Engineer: The target is an HMA domain-containing protein from Flavobacteriia: MKTIVLIALLTVVGTAWGQKAPKTQTIVIHTSAECAECEERLESGLNFTKGVSFAELDLETRDVTIKYSTKKMTPEKLRSIINELGYDADGTKAKPEALEKLPSCCKPGGMEKHE

The starting nanobody, numbered sequentially along its chain like the target, is: QVQLVESGGGPVEAGGSLRLSCAASGRISDKIFIAWFRQAPGKEREFLSVLVWPRKITSIADSVKGRFTMSRDPAKITVYLQMNGLKPEDTAVYYCAAINSGRGRILDDPRAYGDWGQGTQVTVSS

The two are predicted to dock like this:
Amino acid sequence: MKTIVLIALLTVVGTAWGQKAPKTQTIVIHTSAECAECEERLESGLNFTKGVSFAELDLETRDVTIKYSTKKMTPEKLRSIINELGYDADGTKAKPEALEKLPSCCKPGGMEKHE
Amino acid sequence: QVQLVESGGGPVEAGGSLRLSCAASGRISDKIFIAWFRQAPGKEREFLSVLVWPRKITSIADSVKGRFTMSRDPAKITVYLQMNGLKPEDTAVYYCAAINSGRGRILDDPRAYGDWGQGTQVTVSS
């Protein structure tokens, strides 16, 4: 019997998602940002990024909540942008050059130095 | 564990409105993500909206933007879904869901949520 079943290939791969891919999504990313200057810098950098509708950092958790356009942006690009601003993002590390430019309170351990 | 109780569902005529409520209780952190989803027969759960309690509304799905709005009661841990211009396609079980942290998660994904309500049926007749 001929195996003419290209159906599984087309139906699974050809649809963006079985449950319709949303135009926007909201992600939470854990960052190394610790202080109010970091909050303003990170939120401004993300909010002025093409494809980002809003970004809000919670200083207690260091988590940033980001609404983004799935056509213009990806989680991987969001993490990279955060790294370029000088912060770790989930399992990715800050770009060294950007980290060096941060205020001292924004560097790893910076908040602890002011005990 | 967060306990969630939805209410406000029922039958409604096409073009009509309903307001769903979700009351949260139990082990609630200072900040909690509370979302609305719906599930039509034979379909997967669809994301509608998410809010960070007790703060501002953070996101609403494009498919319902302009017709549905999410809001909160500042005096208690209760969120609302106001649904206007209802269509037969809006017929579904509507669920409230919550998670105390969201770290590393896509909040539009129902798998991000650990606590769910029992659901409330909305039926829109033509």
């Amino acid at each position: 019997m001929k195996t003419i079943v290209l159906i599984a290939l087309l139906t699974v791969v050809g649809t963006a998602w079985g449950q319709k891919a949303p135009k926007t999504q909201t992600i939470v990313i854990h960052t190394s940002a610790e202080c109010a200057e970091c909050e303003e810098r990170l939120e401004s950098g993300l909010n002025f990024t093409k494809g980002v509708s809003f970004a809000e950092l919670d200083l207690e958790t260091r988590d940033v909540t980001i609404k983004y356009s799935t056509k213009k942006m990806t989680p991987e690009k969001l993490r990279s942008i955060i790294n370029e601003l000088g912060y770790d993002a989930d399992g990715t590390k800050a770009k060294p050059e950007a980290l060096e430019k941060l205020p001292s309170c924004c560097k790893p351990g910076g908040m602890e130095k002011h005990e | 564990q967060v306990q969630l109780v939805e209410s406000g569902g029922g039958p409604v005529e096409a073009g009509g409105s309903l307001r769903l409520s979700c009351a949260a209780s139990g082990r609630i952190s200072d900040k909690i993500f509370i979302a609305w989803f719906r599930q039509a027969p034979g379909k997967e759960r669809e994301f509608l909206s998410v809010l960070v309690w007790p703060r501002k509304i953070t996101s609403i799905a494009d498919s319902v933007k302009g017709r549905f709005t999410m809001s909160r009661d500042p005096a208690k841990i209760t969120v609302y879904l106001q649904m206007n211009g209802l269509k037969p396609e809006d017929t579904a079980v509507y669920y409230c869901a919550a998670i105390n942290s969201g770290r590393g998660r896509i909040l539009d994904d129902p798998r991000a949520y650990g606590d769910w309500g029992q659901g409330t049926q909305v039926t829109v007749s033509s």

Analyst: None of these binders has been made or tested, so every structure and binding effect here is a prediction.

Engineer: The first round is I106N, in the binder's CDR3. What happens?

Analyst: Predicted binding is far weaker. Ile106 rests against the target's Gln25 and Ile27, which lie on the same face of a strand. With asparagine there, the calculation finds no reliable bound arrangement. A polar amide is probably a poor replacement for a hydrocarbon side chain beside Ile27. The starting sequence remains the best design so far.

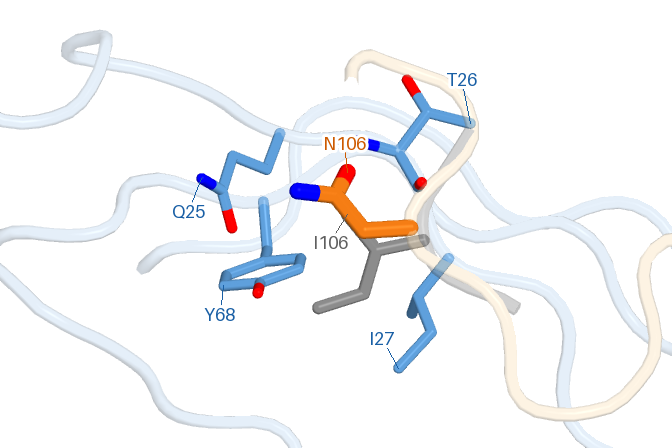
The I106N edit, old side chain in gray and new in orange, with target residues Gln25, Thr26, Ile27 and Tyr68 in blue. These views use one predicted model apiece and draw its polar contacts as dashes; the description keeps to bonds found in a majority of the models.

Engineer: What about P54S, in CDR2?

Analyst: It is favored by the calculation and becomes the best design so far. Pro54 has no consistent contact with the target, whereas Ser54 forms a hydrogen bond with the target's Asp58. Elsewhere, the binder's Lys31 now leans against the target's Glu60. The benefit plausibly comes from offering a carboxylate a hydroxyl donor, though removing proline may also let the loop settle differently.

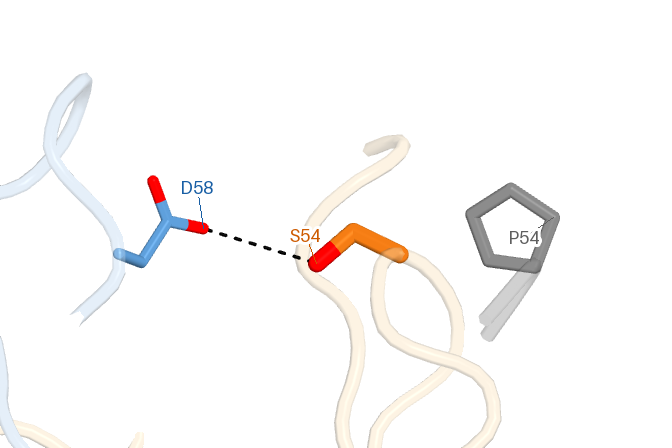
P54S beside target Asp58, with the old binder laid onto the new pose.

Engineer: With Ser54 in place, how does I106L in CDR3 fare?

Analyst: The predicted effect is negative, so Ile106 stays. Leucine still touches the target's Gln25 but loses Ile27. Both side chains are hydrophobic and the same size, which points to shape: isoleucine branches closer to the backbone, and that may be what lets it meet both target residues.

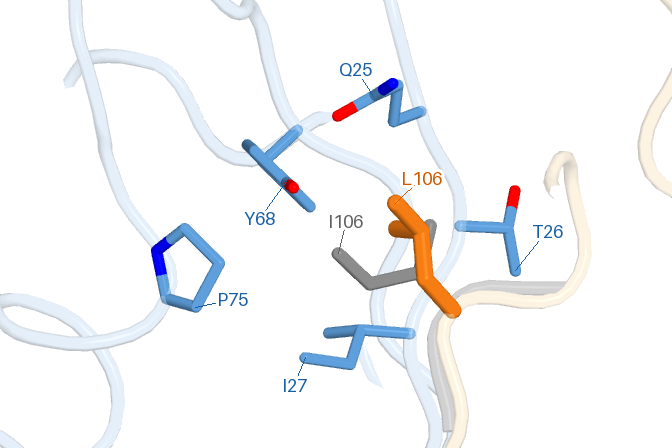
I106L with target Gln25, Thr26, Ile27, Tyr68 and Pro75.

Engineer: And I106Y at the same position?

Analyst: That is expected to be a much weaker binder and is dropped. Isoleucine's fit against the target's Gln25 and Ile27 gives way to a complex too uncertain to interpret. Tyrosine offers plenty of surface, but its rigid ring may be too bulky for this spot.

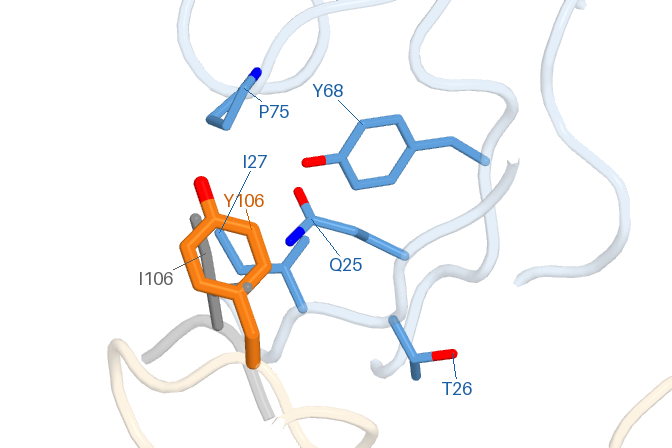
I106Y among target residues Gln25, Thr26, Ile27, Tyr68 and Pro75.

Engineer: What does G102N do, also in CDR3?

Analyst: It is strongly disfavored, and Gly102 is kept. The glycine only grazes the target's Val28, yet with asparagine the binder has no dependable placement. So slight a contact doesn't explain the loss. The loop may need a backbone shape that glycine adopts easily, or there may be no room for a side chain.

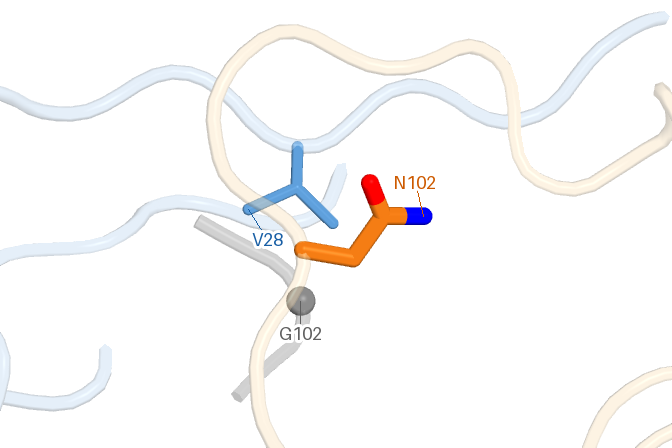
G102N near target Val28.

Engineer: How about a smaller residue there, with G102S?

Analyst: Predicted binding is again far weaker, so the edit is set aside. Glycine's glancing touch on the target's Val28 is replaced by no trustworthy complex at all. Since serine is so small, even a modest side chain seems enough to crowd or reshape the loop.

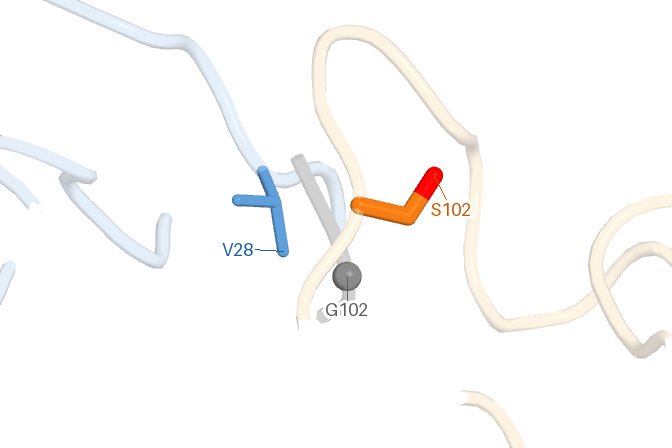
G102S alongside target Val28.

Engineer: The next round returns to binder position 106 with I106S. What is the result?

Analyst: The predicted effect is strongly negative, and isoleucine stays. No credible bound structure emerges. Serine is short and polar, so it presumably cannot cover the target's Gln25 and Ile27 as isoleucine does. Together with asparagine, leucine and tyrosine, it suggests that this site selects for both hydrophobicity and shape.

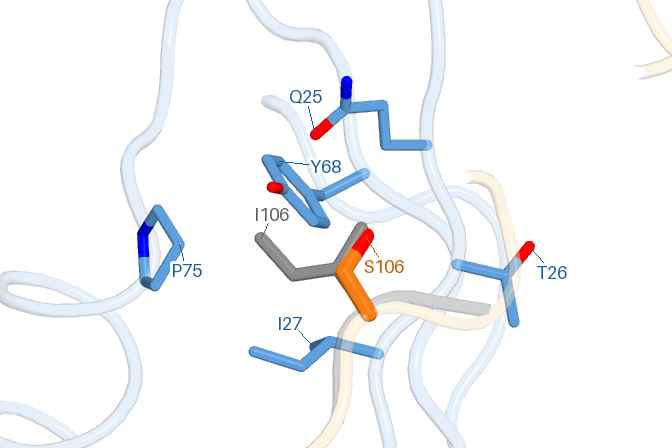
I106S shown with target Gln25, Thr26, Ile27, Tyr68 and Pro75.

Engineer: What if CDR3 takes a negative charge through G102E?

Analyst: The calculation heavily disfavors it, and it is not carried forward. Where glycine brushes the target's Val28, glutamate leaves the docking unresolved. Its charge need not be the cause, because neutral asparagine and serine also fare badly. A need for glycine's size or flexibility would fit all three.

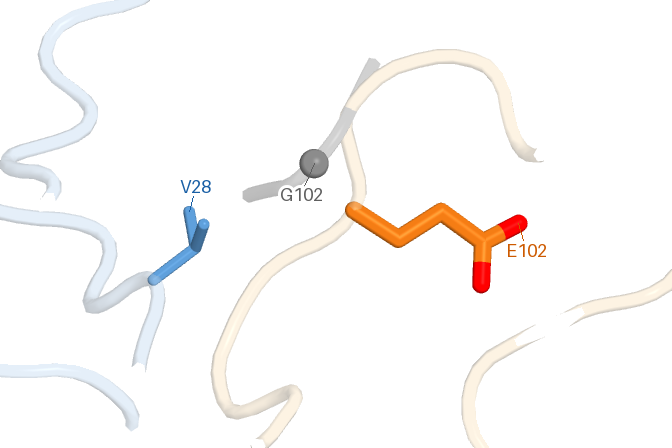
G102E next to target Val28.

Engineer: Further along CDR3, what comes of D108S?

Analyst: This variant is expected to bind far more weakly, so Asp108 remains. The aspartate lies against the target's Gln25 and hydrogen-bonds to the backbone of Thr26. With serine, the binder cannot be placed with confidence. The shorter side chain may fall short of that backbone, loosening this end of the loop.

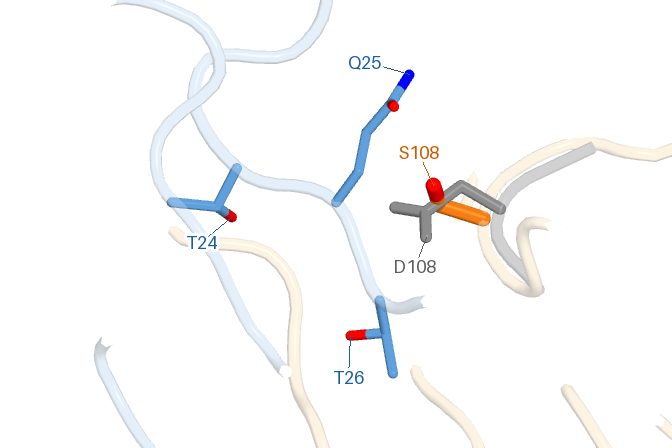
D108S with target Thr24, Gln25 and Thr26.

Engineer: Back in CDR2, how does R55K compare?

Analyst: Predicted binding is stronger, and Lys55 joins Ser54 in the best design so far. Arg55 forms salt bridges with the target's Glu39 and Glu56 and lies against Glu56. Lysine keeps the Glu39 bridge and the packing, gives up the Glu56 bridge in this model, and adds a hydrogen bond to the backbone of the target's Leu57. Its compact charged tip may reach that backbone more easily while still complementing the acidic patch.

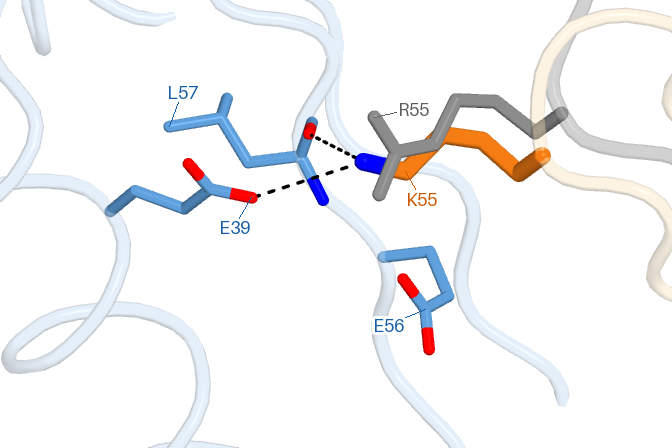
R55K with target Glu39, Glu56 and Leu57.

Engineer: What is the effect of K31H, in CDR1?

Analyst: The predicted effect is positive, making this the best design so far. Lys31 forms salt bridges with the target's Asp58 and Glu60 and sits against both, as well as Thr61. Histidine keeps that packing and swaps the salt bridges for hydrogen bonds. Elsewhere, the binder's Val52 gains contact with the target's Thr65, and the binder's Asp30 is no longer close to the like-charged Glu60. The gain could reflect the ring's fit, reduced repulsion, the added packing, or a mixture.

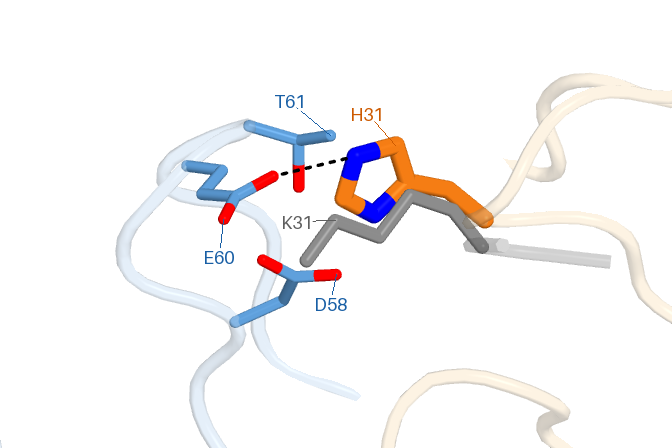
K31H beside target Asp58, Glu60 and Thr61.

Engineer: D108S comes up again, now on the design carrying His31, Ser54 and Lys55. How does it go?

Analyst: It is disfavored, though less severely than before, and Asp108 is retained. This time there is a complex to read: serine only skims the target's Gln25 and Thr26, without aspartate's hydrogen bond to the backbone. The binder's Leu107 picks up contact with Thr26, but its Asp62 loses a hydrogen bond to the target's Thr24. The intervening edits may cushion the loss, although neither can be singled out.

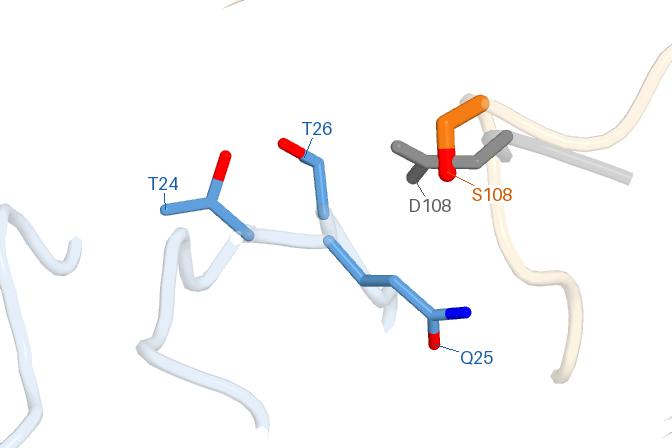
D108S near target residues Thr24, Gln25 and Thr26.

Engineer: And I57L, in the binder's CDR2?

Analyst: Predicted binding is essentially unchanged, so the best design so far keeps Ile57. Both side chains rest on the target's Phe54 and Glu56, and leucine also reaches Thr65 without evident benefit. This site seems less particular about branching than binder position 106, where the same swap carries a cost.

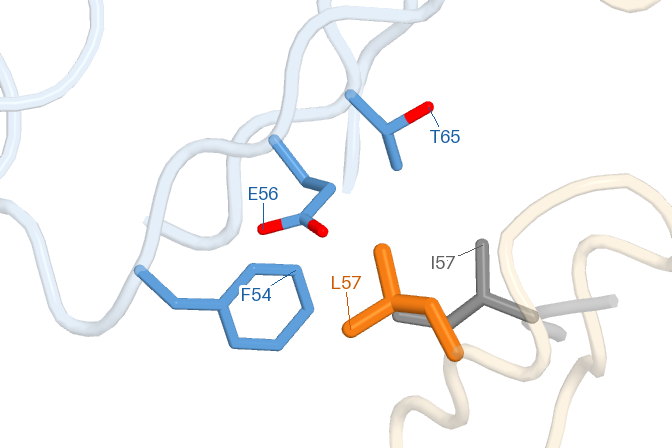
I57L with target Phe54, Glu56 and Thr65.

Engineer: What happens with H31R, in CDR1?

Analyst: It is expected to be a weaker binder, and His31 stays. Arginine touches the same target residues, Asp58, Glu60 and Thr61, and turns histidine's hydrogen bonds with the acids into salt bridges. The contacts alone don't explain the drop. Since histidine is preferred to both lysine and arginine, a compact ring may suit this site better than a long, flexible, charged chain.

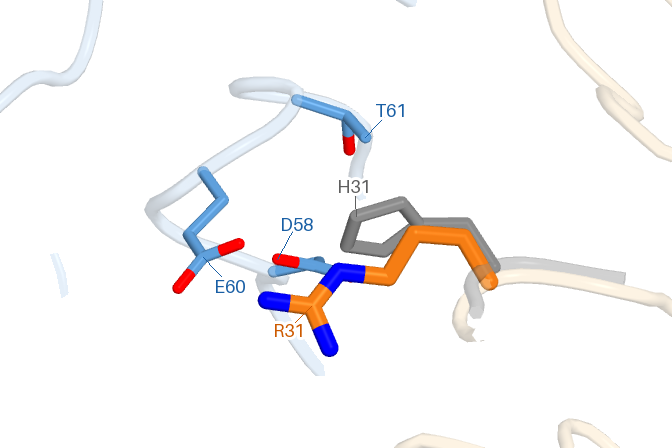
H31R alongside target Asp58, Glu60 and Thr61.

Engineer: How does R103P, in CDR3, turn out?

Analyst: The predicted effect is negative, so Arg103 is kept. Arginine hydrogen-bonds to the target's His30 and the backbone of Thr61, forms a salt bridge with Asp63, and presses against His30 and Asp63. Proline preserves only the packing. The missing polar interactions are the likely cause, though proline also constrains the loop.

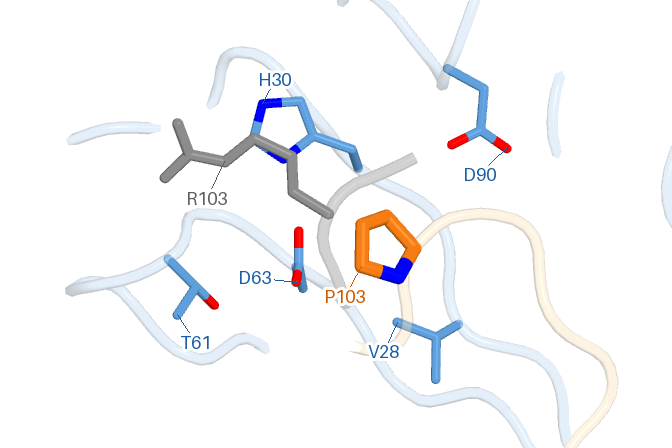
R103P with target Val28, His30, Thr61, Asp63 and Asp90.

Engineer: What about L107K, in the same loop?

Analyst: Predicted binding is much weaker, and the edit is discarded. Leu107 pairs its backbone with that of the target's Thr26 and lays its side chain on Val28. The lysine variant yields no convincing complex. Lysine could make the same backbone bond in principle, so the trouble is probably a charge placed against nonpolar valine.

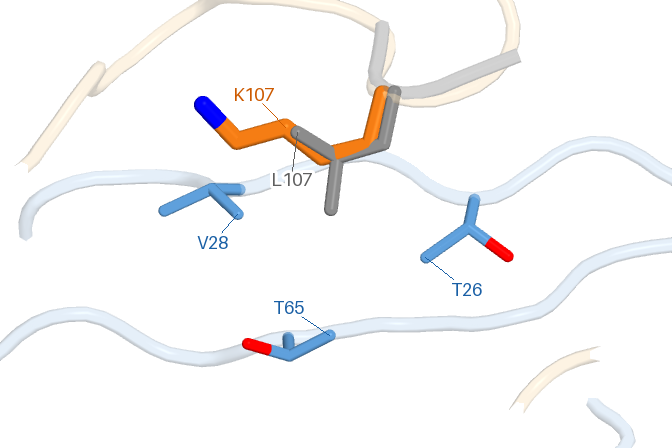
L107K with target Thr26, Val28 and Thr65.

Engineer: Which design is best overall?

Analyst: The one carrying K31H, P54S and R55K. It is expected to be a far stronger binder than the start, and its interface is modelled with confidence. Its sequence is: QVQLVESGGGPVEAGGSLRLSCAASGRISDHIFIAWFRQAPGKEREFLSVLVWSKKITSIADSVKGRFTMSRDPAKITVYLQMNGLKPEDTAVYYCAAINSGRGRILDDPRAYGDWGQGTQVTVSS

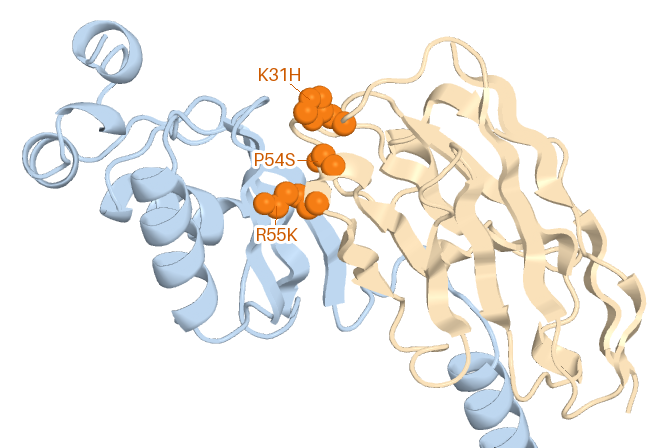
The whole final complex, with the target pale blue, the binder pale orange and side chains that differ from the start as orange spheres.

Engineer: So what does this target want from a binder?

Analyst: The predictions favor a CDR3 that pairs backbone to backbone with a target strand, with the binder's Gly104 and Arg105 meeting Val28 and its Leu107 meeting Thr26. Around that pairing, they favor glycine at 102, arginine at 103 for the target's His30, Thr61 and Asp63, hydrophobic isoleucine and leucine at 106 and 107, and aspartate at 108 to reach the strand's backbone.

Facing the target's acidic residues, they favor well-fitted hydrogen-bond donors: the binder's His31 for Asp58 and Glu60, its Ser54 for Asp58, and its Lys55, which in the final model forms salt bridges with both Glu39 and Glu56. Binder position 57 accepts either isoleucine or leucine. The binder's Phe33, Val52 and Ser59, and framework residues Ile60 and Asp62, also contact the target, but no round varies them.

The calculation most strongly disfavors adding a side chain at 102, a polar or bulky residue at 106, and lysine at 107. It also argues against shortening Asp108 to serine, stripping Arg103 of its polar bonds, and choosing a long positive side chain at 31 simply because the target is acidic there.